The site on this bacterial ABM domain-containing protein poses a mixed chemical problem. Tryptophans and a valine offer a greasy patch, but around them lie glutamates, arginines, a strand and a polar loop. An antibody has to cover nonpolar surface while accommodating charges of both signs.

Target sequence: MFRVIYEWRVPVDKMDEFQKVWRSTTDSIHHTVEGALGSFMLNSIEKPEKVLTIAKWRSRQDWELFWENSNPEKMQKMREIAERISVESFDEIEDRTKS

Starting antibody Fv: VH: QVQLVQSGAEVKKPGASVKVSCKASGYIGTMDSFHWVRQAPGQGLEWMGRIRHFSGRTKYAPRLQDRVTMTRDTSTSTVYMELSSLRSEDTAVYYCARYNLLLPGLYYWGQGTTVTVSS VL: DVVMTQSPLSLPVTLGQPASISCKSSQSLVDSDGGSYINWFQQRPGQSPRRLIYEVSRRDSGVPDRFSGSGSGTDFTLKISRVEAEDVGVYYCMQSLKQLWTFGQGTRLEIK

All structures and binding effects here were computed, and none was tested experimentally. Antibody residues carry H: or L: for the heavy or light chain, target residues have no prefix, and numbering is sequential along each chain. Each candidate was built on and compared with the baseline, the best design up to that point.

## Candidate 1

H:L102D replaced a CDR-H3 leucine that lay against Y6, W63, W67 and V87 and hydrogen-bonded to R84 through its backbone. The candidate was predicted to bind far more weakly. No reliable pose emerged, but burying a carboxylate among those nonpolar side chains would probably carry a heavy desolvation cost.

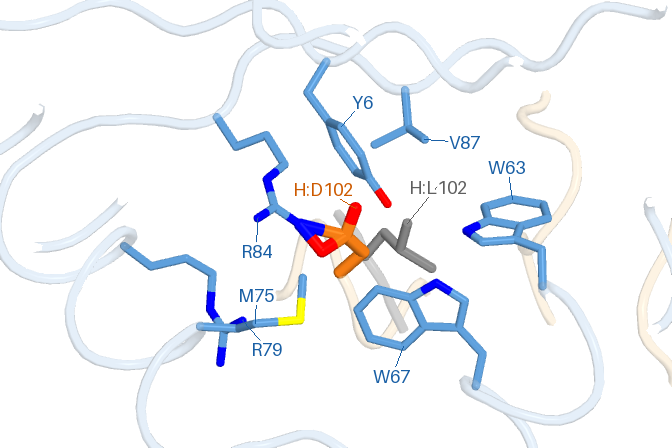
H:L102D near Y6, W63, W67 and V87, with the old side chain gray, the new one orange and target residues blue. These views use one predicted model apiece and draw its polar contacts as dashes; only those that persist from model to model count as bonds in the text.

## Candidate 2

H:M31R, H:R52L, H:R57P and L:Y54F came together. H:M31 had rested on W63, E64 and W67, and H:R52 had paired with E68, while H:R57 and L:Y54 only grazed E64 and R79, respectively. The set came out far behind in the prediction. It could not be placed confidently, so charge beside the tryptophans was just one possible cause.

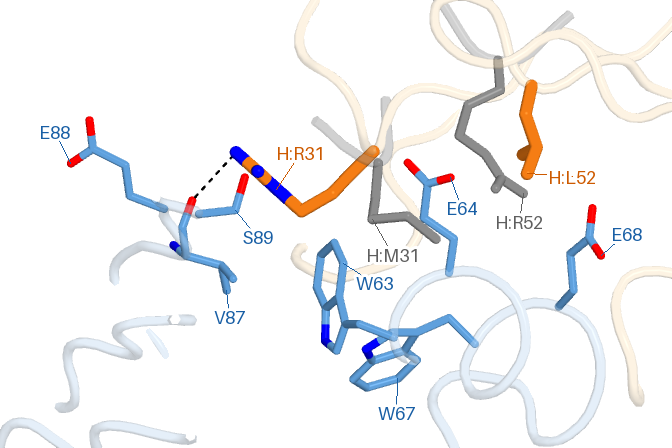
H:M31R and H:R52L with W63, E64, W67 and E68.

## Candidate 3

H:L102Y enlarged the leucine on the tryptophan patch, alongside H:Y27R, L:D33H and L:Y37Q. H:Y27 had brushed V87 and E88, L:D33 had touched E73, and L:Y37 had contacted P72 and hydrogen-bonded to N71. By the score, this was far inferior. The binding geometry was uncertain; tyrosine may have crowded the patch, but its effect was not isolated.

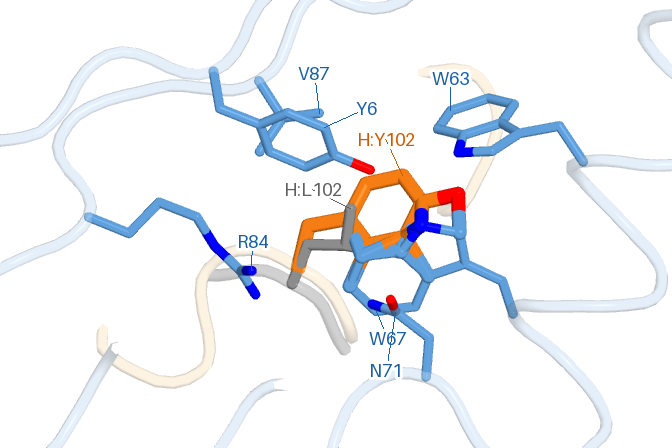
H:L102Y with Y6, W63, W67 and V87.

## Candidate 4

H:L102V shortened the same leucine, while L:D31N, L:D33Y and L:E55S changed the residues contacting N71, E73 and R79, respectively. The combination was expected to reduce affinity. No dependable pose was found, though shorter nonpolar reach and removal of the salt bridge to R79 were both plausible costs.

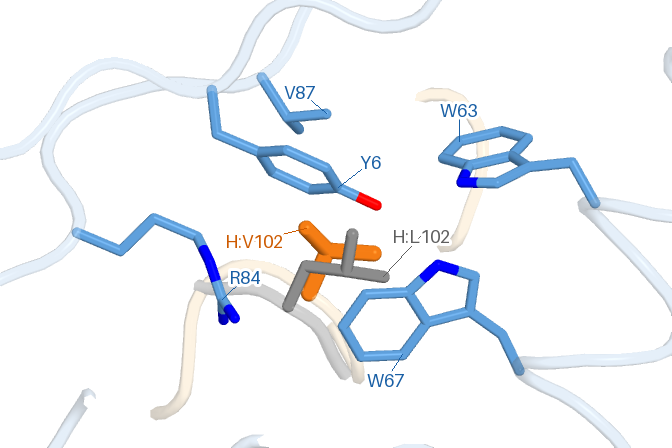
H:L102V beside W63, W67 and V87.

## Candidate 5

H:L102W and H:L103I altered the leucines on the tryptophan patch and on strand residues R84, S86 and V87. They came with H:S55D, at the fringe of R60 and E64, and L:Y37W, beside N71 and P72. Predicted binding was much weaker. The model settled on no convincing arrangement, leaving crowding by two new indoles as a guess.

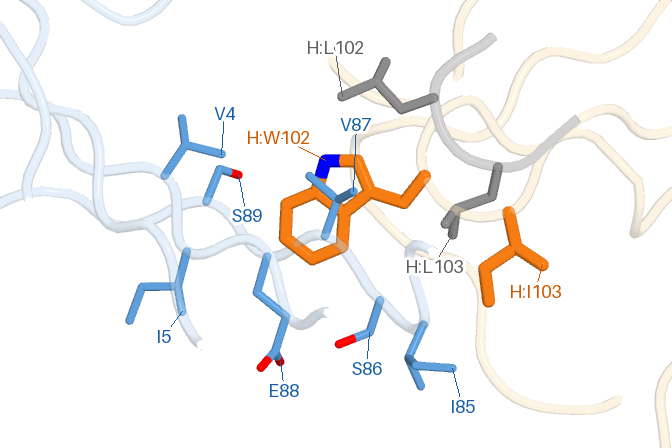
H:L102W and H:L103I laid onto the earlier design's pose, near I85, S86 and V87.

## Candidate 6

This candidate combined H:Y27W, H:L103N, L:D31S and L:D33F. The old heavy-chain residues had met the strand around V87, H:Y27 only faintly, and the aspartates had contacted N71 and E73. It fell far behind in the prediction. Without a trustworthy pose, damage at the strand could not be separated from damage at the loop.

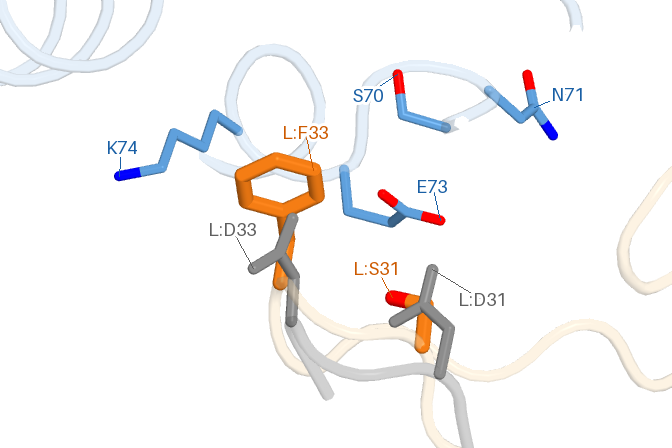
L:D33F and L:D31S with S70, N71, E73 and K74.

## Candidate 7

H:R52F exchanged a CDR-H2 arginine, salt-bridged to E68, for phenylalanine. It was predicted to bind more tightly and became the baseline.

The ring lay against E68. H:R50 also lost its bridge to E68, but H:S55 gained a hydrogen bond to that glutamate, H:M31 touched it, and H:R57 reached L65. A better fit among these neighbors apparently outweighed the lost ion pairs, which often contribute little when exposed to water.

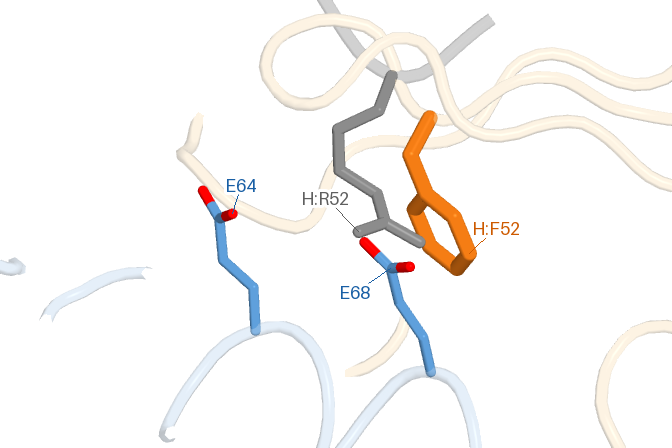
H:R52F with E64 and E68.

## Candidate 8

H:L102Q put an amide where leucine now touched Y6, W67 and V87. The swap was inferior by the score. Glutamine kept W67, V87 and the backbone hydrogen bond to R84, trading Y6 for W63. With so much preserved, the likely cost was a polar group in nonpolar surroundings.

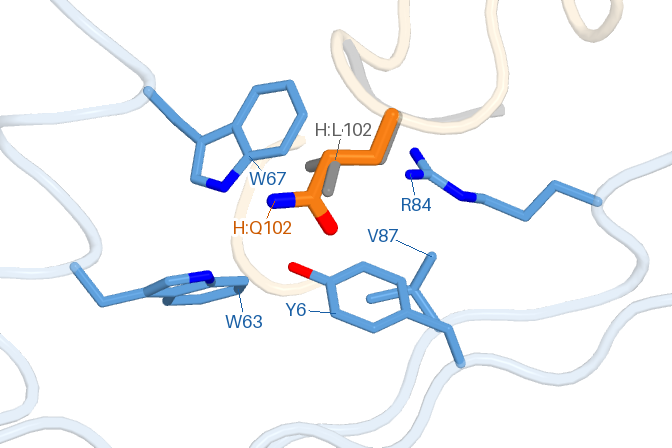
H:L102Q among Y6, W63, W67, R84 and V87.

## Candidate 9

H:L101S trimmed a leucine resting on W67, and L:D31N neutralized an aspartate that hydrogen-bonded to N71 close to the like-charged E73. The pair was expected to reduce affinity sharply. No clear pose resulted. Uncovering W67 may have outweighed any relief of repulsion, although neither swap was tried alone.

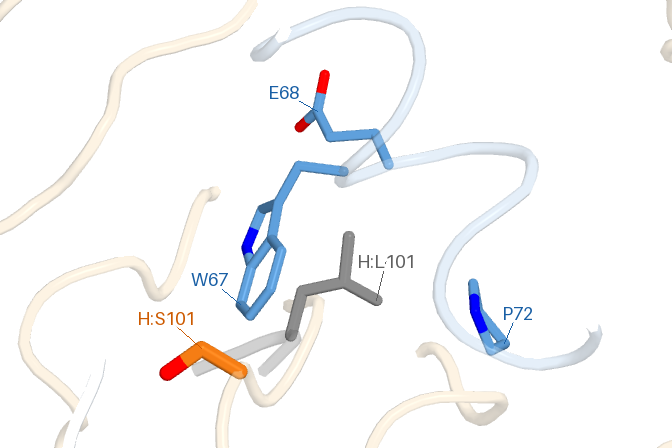
H:L101S with W67, E68 and P72.

## Candidate 10

The swaps were H:S55K, H:R57T, H:L102I and L:D31E. H:S55 had hydrogen-bonded to E68, H:R57 had bridged E64 and E68 while touching L65, H:L102 had occupied the greasy patch, and L:D31 had bonded to N71. The result was far inferior by the score.

H:K55 took over the salt bridges, H:T57 bonded to E68, and H:I102 stayed on the patch, while H:E31's light-chain counterpart played no comparable role: L:E31 touched N71 without the hydrogen bond. These contacts did not readily explain so large a drop.

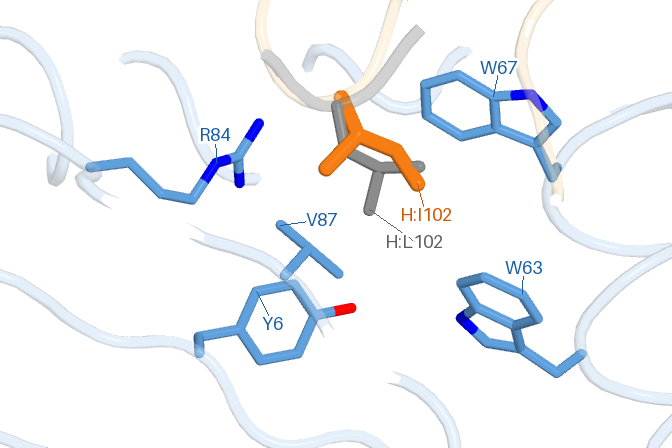
H:L102I with Y6, W63, W67 and V87.

## Candidate 11

H:T30E replaced a CDR-H1 threonine that touched W63 and E64 and hydrogen-bonded to S89. It came out ahead in the prediction and was carried forward. Glutamate kept W63 and S89, reached V87 and formed a salt bridge with R60, although H:L102 lost contact with Y6. The gain probably came from adding a charge partner while retaining the hydrogen bond.

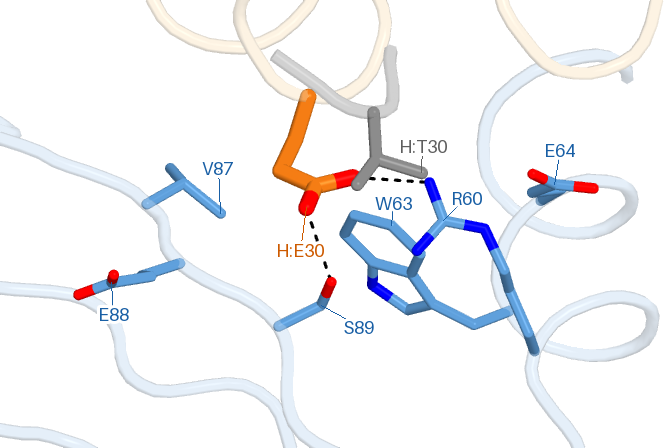
H:T30E with R60, W63, V87 and S89.

## Candidate 12

L:Y37H changed a CDR-L1 tyrosine that by now only skimmed P72, E73 and Q76. Predicted binding was essentially unchanged, so the baseline stayed. Histidine settled against N71 and P72 while H:M31 lost W67, perhaps an even trade.

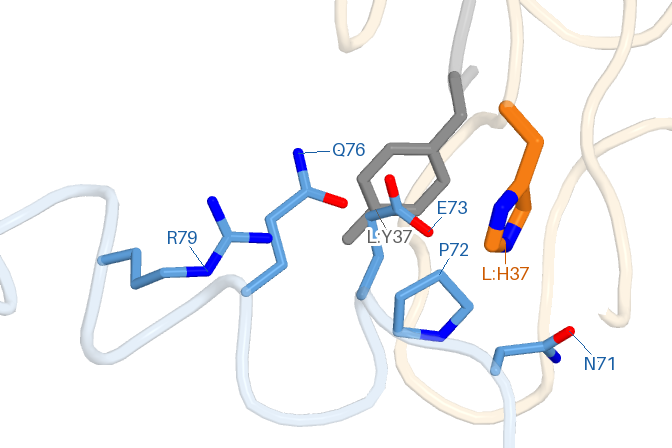
L:Y37H beside N71, P72, E73 and Q76.

## Candidate 13

H:N100S, H:L103Y, L:Y37D and L:Q99N were tried together. H:L103 had leaned on R84 and S86, H:N100 had no lasting contact, and L:Y37 and L:Q99 had only glancing contacts around P72 and E68, respectively. The set was expected to enhance affinity, and all four swaps entered the baseline.

H:Y103 lay on S86 and hydrogen-bonded to the V87 backbone, L:D37 bonded to N71, and L:N99 to the E68 backbone. L:S96 also gained hydrogen bonds to N71 and L:D31 paired with K74, while H:E30 left V87. The richer polar network plausibly helped, but no single swap could be credited.

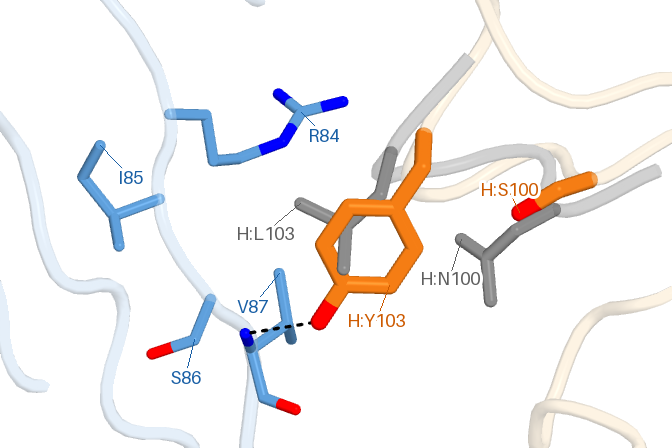
H:L103Y and H:N100S with R84, I85, S86 and V87.

## Candidate 14

H:Y103E removed the ring contacting S86 and V87, and L:K98Q changed a residue that shared a backbone-to-backbone hydrogen bond with N71. The candidate was predicted to bind far more weakly. Neither new residue held a steady contact, and H:L102 left both tryptophans for S86. This suggested that CDR-H3 had shifted, spreading the damage beyond the swapped positions.

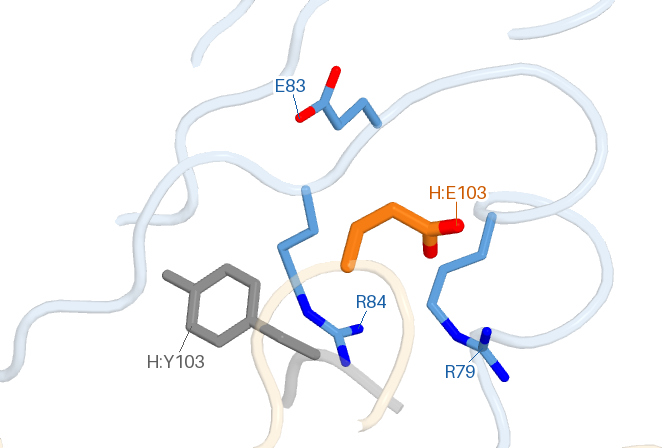
H:Y103E near R79, E83 and R84, with the old binder laid onto the new pose.

## Candidate 15

H:R57G removed the arginine bridging E64 and E68, H:L101E charged the position on W67, and L:D37I and L:K98T changed two hydrogen-bond partners of N71. The prediction put this far behind. No credible pose was obtained; disturbing the acidic helix, tryptophan and loop contacts at once offered several possible causes.

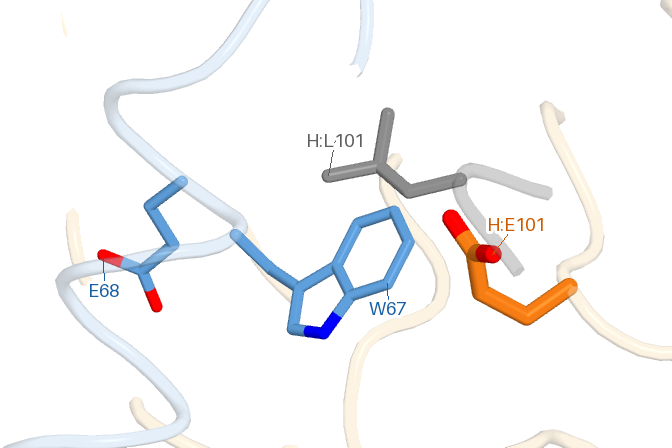
H:L101E laid onto the earlier design's pose, beside W67 and E68.

## Candidate 16

H:R57I and L:E55W made two charged residues nonpolar. The arginine had paired with E64 and E68, and the glutamate with R79 while touching Q76 near E73. A large reduction in affinity was expected.

L:W55 spread over Q76, R79 and E80, but H:I57 scarcely reached the glutamates. H:S55 lost its bond to E68 and H:L102 lost W63. The added packing and new CDR-H3 backbone hydrogen bonds apparently could not repay these losses.

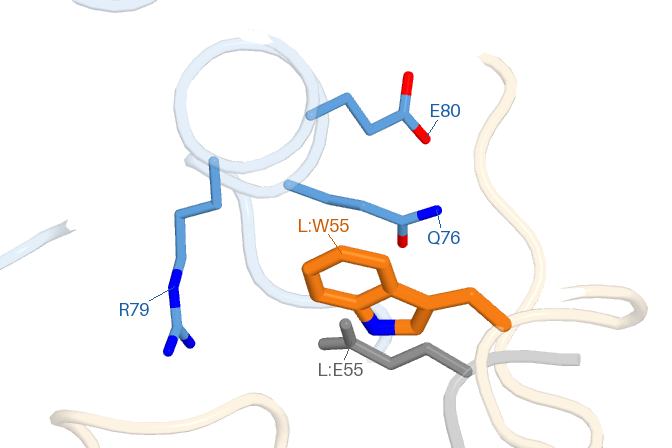
L:E55W with Q76, R79 and E80.

## Candidate 17

H:E30D shortened the partner of R60 and S89, and H:Y103R replaced the tyrosine on S86 and V87. The score placed this pair as far inferior. H:D30 kept both partners, whereas H:R103 found no stable contact, and H:L102 lost W63. Losing the tyrosine was the likelier cause, though the swaps were not separated.

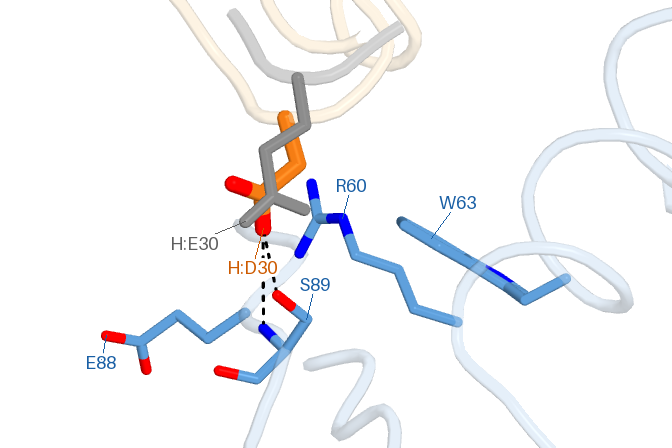
H:E30D with R60, W63, E88 and S89.

## Candidate 18

H:S33A and H:G105R changed CDR-H1 and CDR-H3 residues that had no persistent target contact. The pair was predicted to bind more tightly and was kept. Neither new residue engaged the target steadily, but H:F54 met R60, and the backbones of L:L97 and L:N99 bonded to N71 in place of the L:S96 backbone. An indirect change in loop shape was possible, although the contacts did not establish a cause.

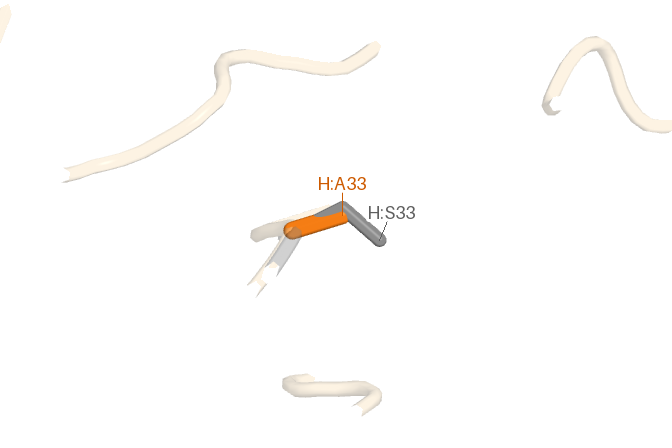
H:S33A, with no target residue close enough to be drawn.

## What the predictions favored

Candidate 18 was the best design overall, far ahead of the start in the prediction. It carried H:T30E, H:S33A, H:R52F, H:N100S, H:L103Y, H:G105R, L:Y37D and L:Q99N.

Final sequence: VH: QVQLVQSGAEVKKPGASVKVSCKASGYIGEMDAFHWVRQAPGQGLEWMGRIFHFSGRTKYAPRLQDRVTMTRDTSTSTVYMELSSLRSEDTAVYYCARYSLLYPRLYYWGQGTTVTVSS VL: DVVMTQSPLSLPVTLGQPASISCKSSQSLVDSDGGSDINWFQQRPGQSPRRLIYEVSRRDSGVPDRFSGSGSGTDFTLKISRVEAEDVGVYYCMQSLKNLWTFGQGTRLEIK

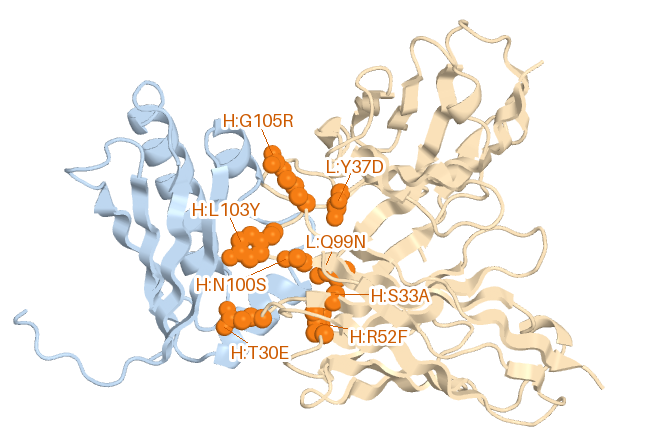
The final complex, with the target pale blue, the binder pale orange and side chains that differ from the start as orange spheres.

The predictions favored a nonpolar center, with H:M31, H:L101 and H:L102 covering W63, W67 and V87. Every candidate that replaced H:L102 fell behind, although only aspartate and glutamine were tried alone. Beside this center, they favored phenylalanine at H:52 against E68 and, within a group of swaps, tyrosine at H:103 to reach the strand backbone.

Around the rim, the favored design matched charges: H:E30 with R60, H:R57 with E64 and E68, L:D31 with K74, and L:E55 with R79. Small polar side chains supplied hydrogen bonds, H:S55 to E68 and L:D37 to N71, which was also held by the CDR-L3 backbone.

The clearest thing to avoid was a polar or charged side chain at H:102. Combined swaps also argued, less directly, against polarity at H:101, charge at H:103, and stripping the salt bridges from H:57 and L:55.